Side-chain edits in a minibinder designed against YbgF

An arginine on a target helix sits within reach of four binder side chains, beside a patch of leucines and valine bordered by charged residues. The target is the Tol-pal system protein YbgF from Mesorhizobium, and the binder has 94 residues. All structures and binding effects here are computational predictions, with no experimental measurement behind them.

Target sequence: MVAALPATDDPEELYRNSYQFILSGDYGTAEQGFRDHIARFPKDAKTADAHYWLGESLLGQQKYRDAAETFLAASKDYPKAKKAPDMLLKLGVSLVGLNQRDVACATFGEIGKRYPNVSGTLKERVKQERALAAC

Starting binder: NELLERVERELERLIRRALRLIKRRKRRLRRRGGRGDREEIERLNRKQDAVIAAKVAAVAIKNYIFDDPSERFRKKLKDYAKLWRFVEEIIREL

Predicted structure:
């Protein structure tokens, strides 16, 4: 099976193909695809989500500096996106990876303040990550 | 609030400067062939990580939500000043 991203000019197809590499754990290929989506289709309806999956791709590769920068920028640029609370959660996880516990804990706390209506599932994830970081 | 906006902009500039200086120094060390430089690169990595955390903190301060505007103003100024001193010290140590 070919593991490379097929060439396409369709932002939806590029997004879907890149996301398949997230599912398979090929974070390097996923990173490449989401960077391409962001660069070529900055006004696409899925671009906020593409920034999120770029961050996830970097986090899966343990590239914590790049992940933190990606999630921070995404949370600033797309504060009303559906994944905005998830961007903050993953920013906090990235900061734990950078050994920046105090700021990670503060970041986790920001989620409830900025997004008080997040799902119970996300609330539990935040609680779990705070416990793991010893907040 | 013109004071707060100016402080925000200048702190963002200071943070960007710190990151550029750290990245440039790491690049120079890697070009030199890097034998005794591993410890210095790791030291710079730790400084870079701290500046990235400062960048996150600056965004959080900008987005503070307080019902009382005078408390919001005081808290922002206090926390911006702490962050400014922290980043300045990192730059001085480069």
């Amino acid at each position: 099976m070919v593991a490379a991203l097929p060439a396409t000019d369709d932002p939806e197809e590029l997004y879907r193909n890149s996301y398949q590499f997230i599912l398979s754990g090929d974070y390097g290929t996923a990173e490449q695809g989401f960077r391409d989506h962001i660069a070529r289709f900055p006004k696409d309806a899925k671009t906020a989500d593409a920034h999120y999956w770029l961050g996830e791709s970097l986090l899966g590769q343990q590239k914590y500096r790049d992940a933190a920068e990606t999630f921070l920028a995404a949370s600033k640029d797309y504060p009303k996106a559906k994944k905005a609370p998830d961007m903050l959660l993953k920013l906090g996880v990235s900061l734990v990876g950078l050994n920046q516990r105090d700021v990670a804990c503060a970041t986790f706390g920001e989620i409830g303040k900025r997004y008080p209506n997040v799902s119970g599932t996300l609330k539990e994830r935040v609680k779990q990550e705070r416990a793991l970081a010893a907040c | 609030n013109e004071l707060l906006e100016r402080v925000e902009r200048e702190l963002e500039r200071l943070i960007r400067r710190a990151l550029r200086l750290i990245k440039r120094r790491k690049r120079r060390l890697r070009r030199r062939g890097g034998r005794g430089d591993r410890e210095e690169i790791e030291r710079l990595n730790r400084k870079q990580d701290a500046v990235i955390a400062a960048k996150v903190a600056a965004v959080a301060i900008k987005n503070y939500i307080f019902d009382d505007p005078s408390e919001r103003f005081r808290k922002k100024l206090k926390d911006y000043a702490k962050l400014w001193r922290f980043v300045e010290e990192i730059i001085r140590e480069l």

The arginine is target R65, met by binder N45, Q48, D49 and I52, all on the binder's second helix. Each candidate is compared with the parent sequence, the best design up to that point.

The first candidate is Q48->E/A50->R. Binder Q48 rests against target R65, while A50 only grazes target Q100. The double mutant looks like an improvement in predicted binding and becomes the parent sequence. E48 keeps the packing and adds a salt bridge to R65, whereas R50 still only grazes Q100. The new charge pair is a plausible cause, but the two edits are not tested separately.

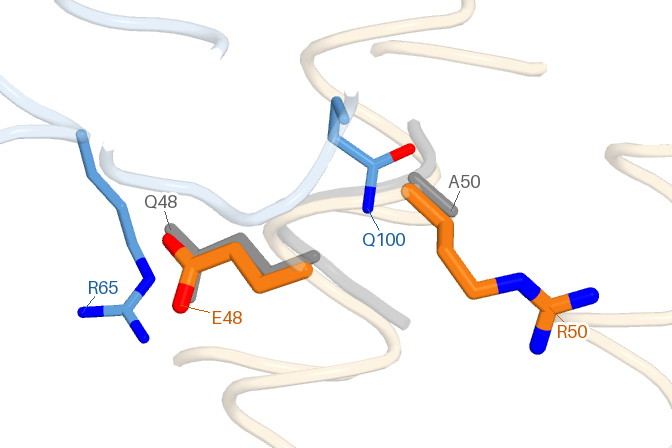
Q48->E/A50->R near target R65 and Q100, with old side chains gray, new ones orange and target residues blue. Dashes in these pictures mark polar contacts in a single prediction; a bond that most other predictions lack is treated as absent in the text.

V59->E places a carboxylate where the binder's valine packs against target L72 and K76. The computed consequence for complex formation is a large loss, and the edit is dropped. No reliable pose emerges. A charge beside L72 may be costly in this parent, although no new contacts are available to confirm that.

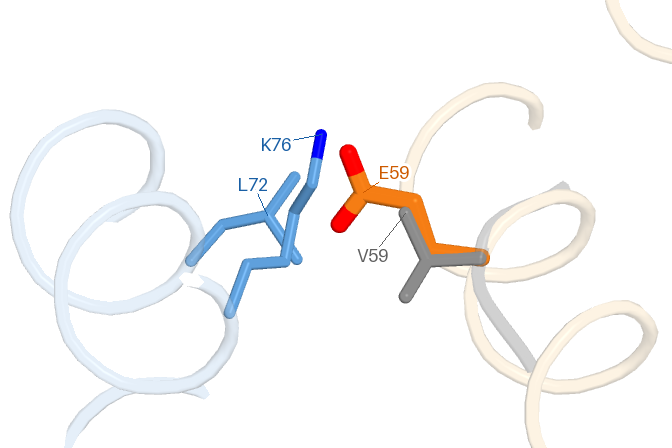
V59->E overlaid on the parent pose, with target L72 and K76.

N63->H alters a binder residue that just brushes target R114. Once it is introduced, the modelled interaction weakens, so N63 stays. The histidine does pack against R114, and the contacts do not explain why it fares worse.

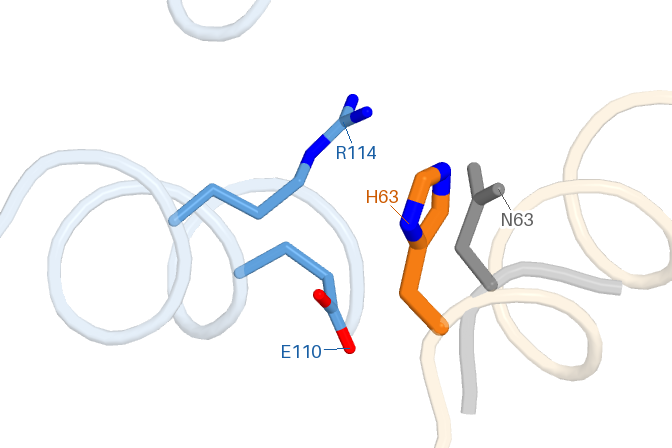
N63->H with target E110 and R114.

K23->R, on the binder's first helix, replaces a lysine that forms a salt bridge with target E69. Introducing it raises predicted affinity, and it is carried forward. The salt bridge persists. Arginine's flat guanidinium group can offer a carboxylate two hydrogen bonds at once, which may make the same pairing more favorable.

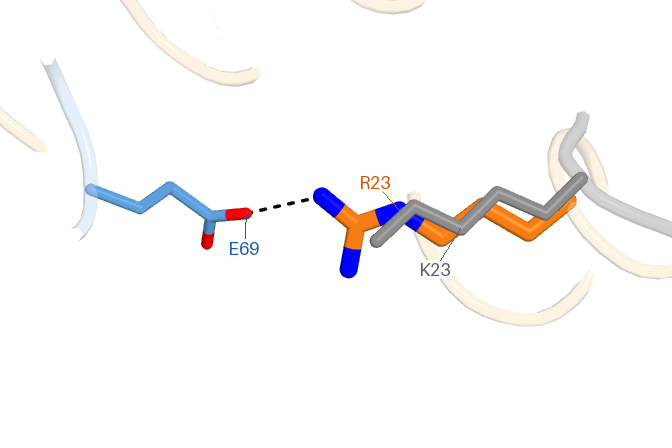
K23->R with target E69.

The next candidate, R23->Y, puts an aromatic ring in place of that partner of target E69. Binding drops steeply, per the model, and R23 is retained. The complex cannot be placed with confidence. Tyrosine carries no positive charge, so loss of the salt bridge is a likely contributor.

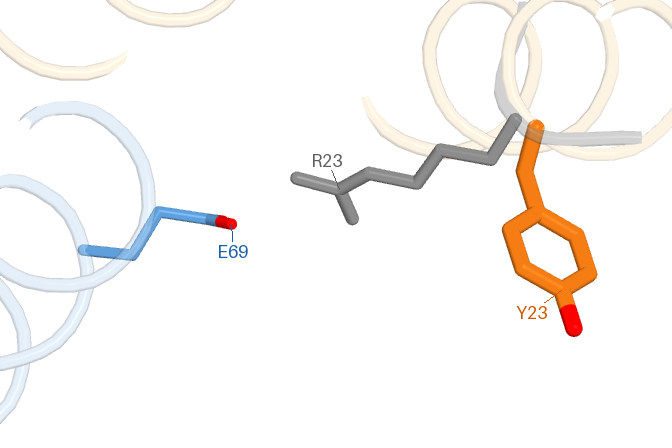
R23->Y overlaid on the parent pose, with target E69.

V56->Y enlarges the binder residue nestled among target L72, L91, L95 and V103. For predicted binding, the edit is strongly detrimental and is rejected. There is no dependable pose to inspect, but a hydrophobic hollow that suits valine probably lacks room for a phenol ring.

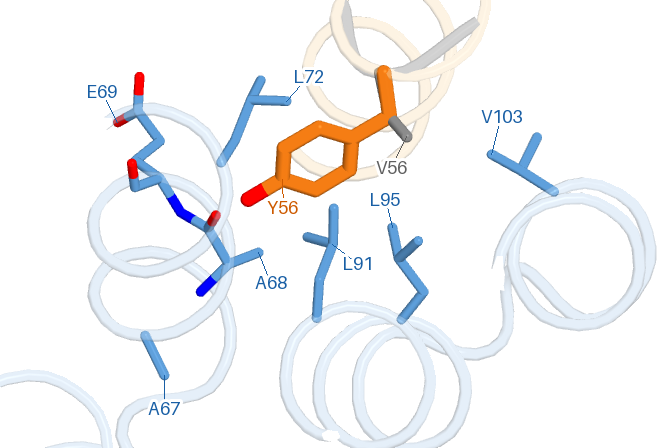
V56->Y overlaid on the parent pose, with target residues including L72, L91, L95 and V103.

R50->N shortens a binder side chain that makes only glancing contact with target Q100. This mutant looks like a long step backward in the prediction, and R50 stays. The asparagine gains a hydrogen bond to Q100, so the contacts do not account for the result. One possibility lies within the binder, since asparagine favors a helix less than either alanine or arginine does.

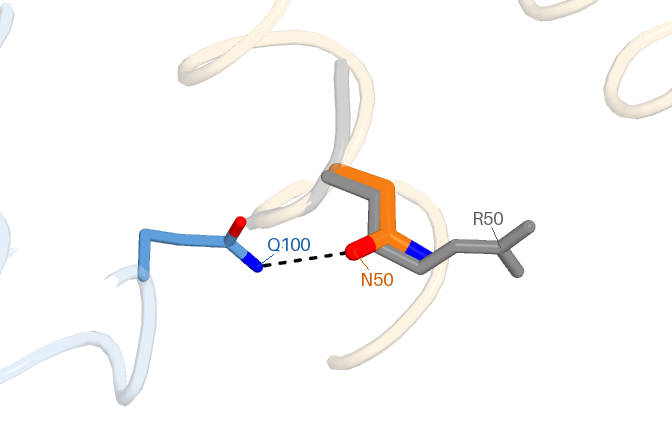
R50->N with target Q100.

I52->R changes the binder isoleucine lying against target R65 and E69. The computed result is a large loss, and the parent sequence stands. No trustworthy pose is obtained. Although arginine could in principle pair with E69, it would also bring positive charge next to R65 and give up the compact nonpolar packing of isoleucine.

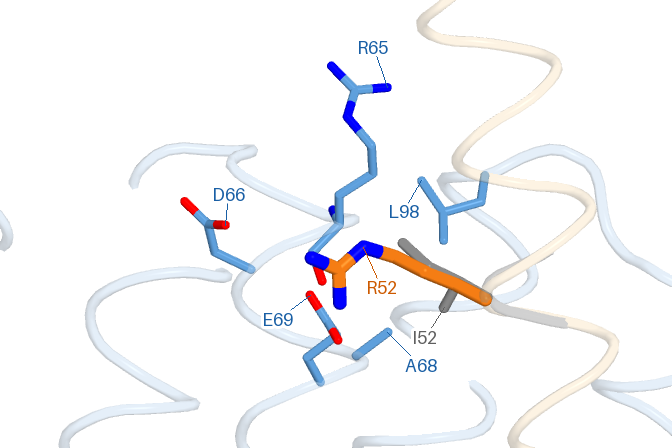
I52->R overlaid on the parent pose, with target residues including R65 and E69.

R50->Y/I52->H replaces both the binder arginine grazing target Q100 and the isoleucine against R65 and E69. With the two rings in place, the modelled interaction weakens sharply, and neither is kept. The pose is again uncertain. Either edit could be responsible, as each position has already fared badly with a different single substitution.

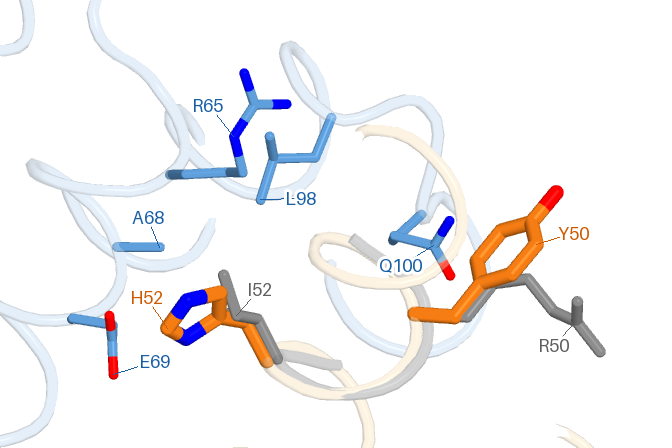
R50->Y/I52->H overlaid on the parent pose, with target residues including R65, E69 and Q100.

A57->Q lengthens a binder residue that scarcely reaches target V103. The edit raises predicted affinity and joins the parent sequence. Glutamine now packs against V103. Its methylene groups probably cover some of the valine's surface while its amide remains free to face water.

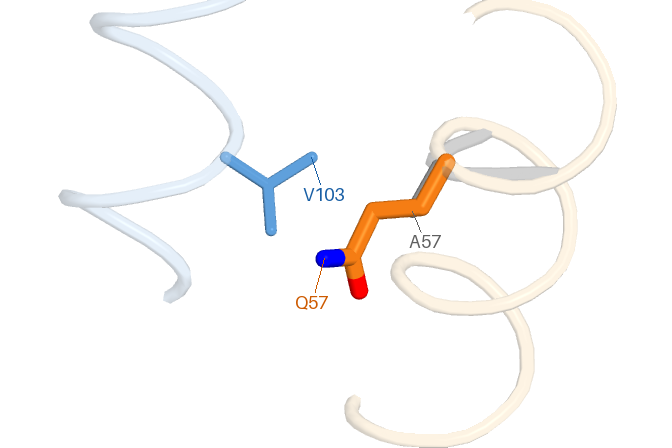
A57->Q with target V103.

R23->H/E48->W changes two binder residues that form salt bridges, R23 with target E69 and E48 with target R65. Modelled binding falls a long way, and the candidate is set aside. H23 has no stable target contact, and W48 packs against R65 without the charge pairing. Elsewhere, binder K55 loses its bridge to E69, I52 comes off R65, K26 is no longer near R65, and I65 picks up target R114. This suggests that the binder shifts when both charged anchors go, though the individual contributions are unknown.

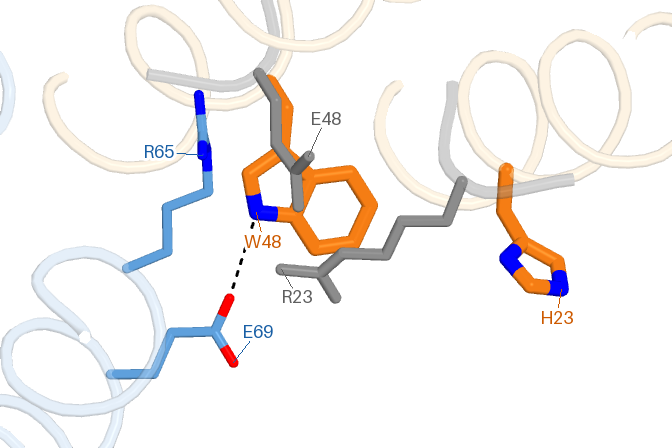
R23->H/E48->W with target R65 and E69.

V59->L adds one carbon to the binder side chain touching target L72 and K76. The edit is predicted to be detrimental, and valine is retained. Leucine touches the same two residues, so the contacts offer no clear explanation. Its different shape may fit less well, and extra hydrophobic bulk brings no apparent benefit here.

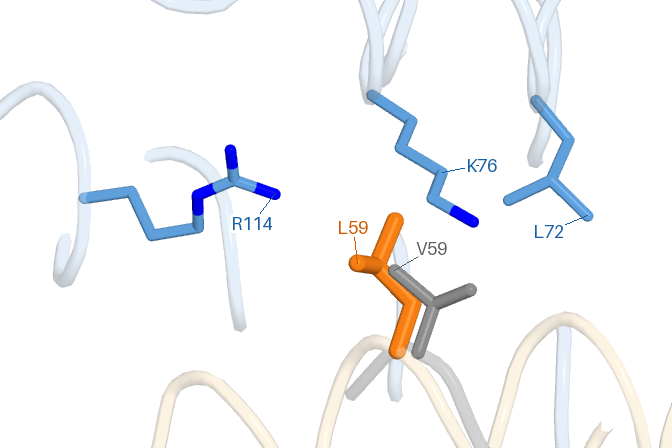
V59->L with target L72, K76 and R114.

Q57->P replaces the binder glutamine resting on target V103. In the model this looks like a major setback, and Q57 stays. Proline hardly reaches V103, and nearby binder V59 loses its contact with target L72. Proline lacks the backbone amide hydrogen that a helix needs, so it probably distorts the main binding helix.

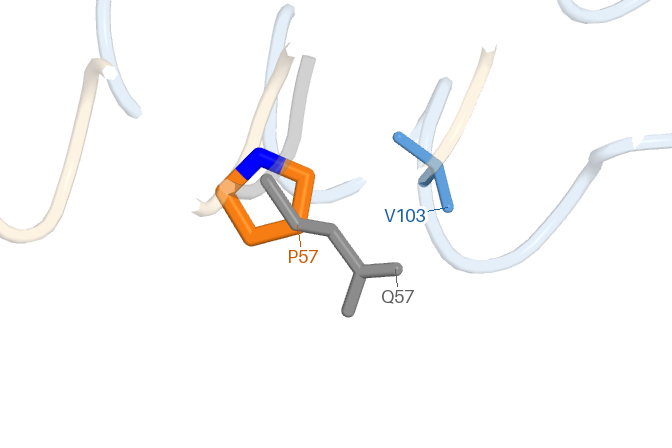
Q57->P with target V103.

V59->E returns, now in a parent that has acquired R23 and Q57, with the valine still against target L72 and K76. This time the computed consequence is essentially no difference, and the edit is not adopted. E59 packs against both residues without a salt bridge to K76, and binder K62 comes close to that like-charged lysine. The intervening edits may steady the complex enough to tolerate glutamate, so the earlier loss cannot be read as a general ban on charge here.

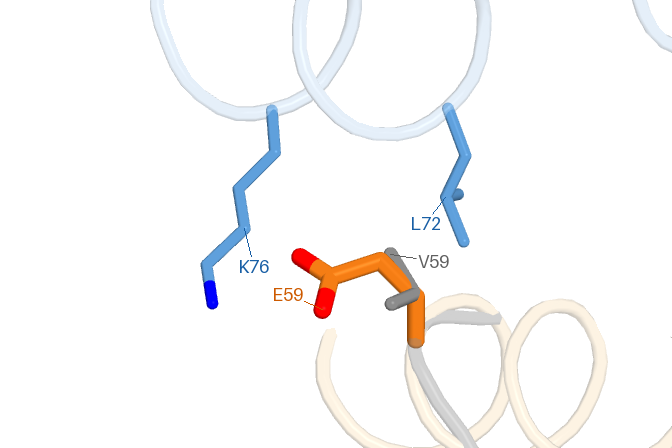
V59->E with target L72 and K76.

A60->I enlarges a binder alanine that only skims target E110. Once it is introduced, the predicted interaction strengthens, and the edit is carried forward. Isoleucine packs against target A106 and E110, while binder Q57 gives up its packing on V103. The branched side chain probably fills space beside the small A106 that alanine leaves open, outweighing the lost contact.

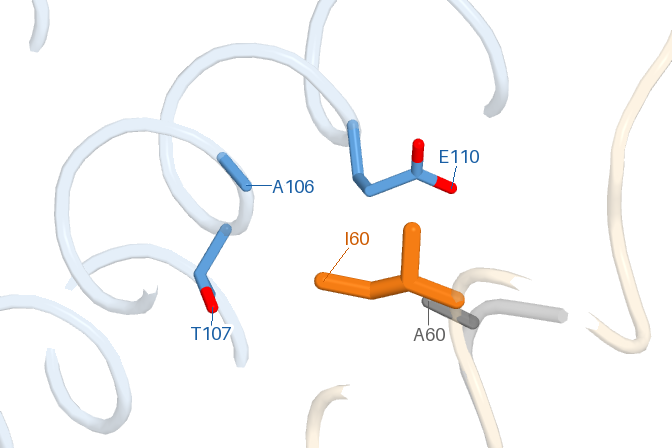
A60->I with target A106, T107 and E110.

N45->R changes a binder asparagine that leans on target R65. Predicted affinity stays about level, and N45 is kept. R45 still packs against R65 while bringing a like charge close to it. Packing and repulsion may offset each other, or the flexible side chain may let water screen the charges.

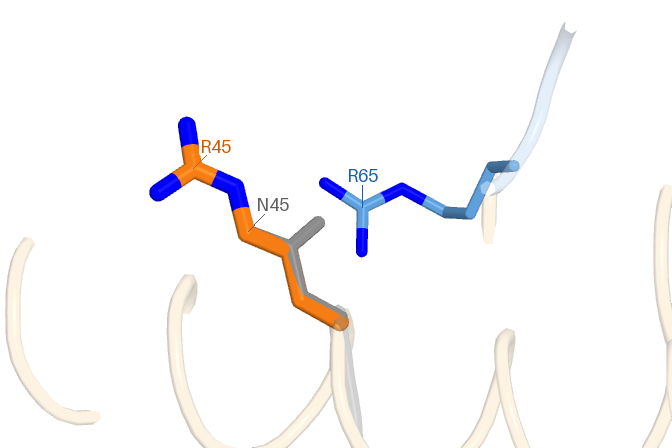
N45->R with target R65.

The best design overall carries K23->R/Q48->E/A50->R/A57->Q/A60->I. It is predicted to bind far better than the starting binder, and its interface is modelled with confidence.

Final binder: NELLERVERELERLIRRALRLIRRRKRRLRRRGGRGDREEIERLNRKEDRVIAAKVQAVIIKNYIFDDPSERFRKKLKDYAKLWRFVEEIIREL

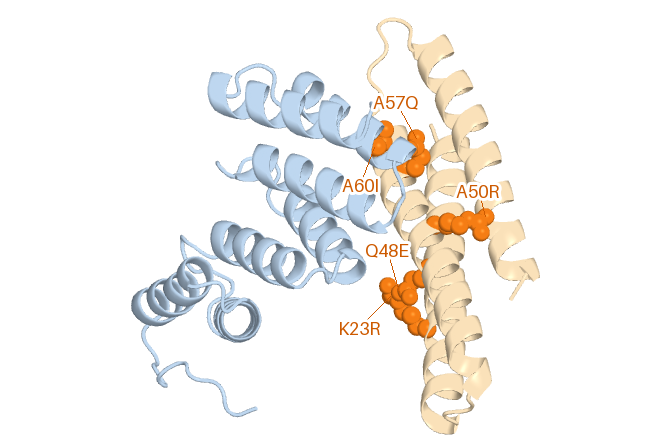
The whole final complex, with the target pale blue, the binder pale orange and side chains that differ from the start shown as orange spheres.

Against this target, the predictions favor a helix with compact nonpolar side chains, flanked by complementary charges. Binder V56 occupies the hollow formed by target L72, L91, L95 and V103, with I52 against R65 and E69, A53 against Q100 and V103, and V59 against L72 and K76. Isoleucine at binder position 60 extends this surface to target A106 and E110. Target R65 is met by the acidic binder residues E48 and D49, and target E69 by the basic K55 and R23, with arginine preferred to lysine at 23. At the margins, the models prefer arginine to asparagine at binder position 50 and, before I60 is added, glutamine to alanine at 57, while 45 accepts asparagine or arginine.

The predictions disfavor a large ring at binder position 56, arginine at 52, proline within the binding helix and removal of the charged partners of target R65 and E69. Leucine at 59 and histidine at 63 also fare worse, and glutamate at 59 is at best neutral. An added contact alone is a poor guide, since a new hydrogen bond to target Q100 and new packing on R114 each accompany weaker predicted binding.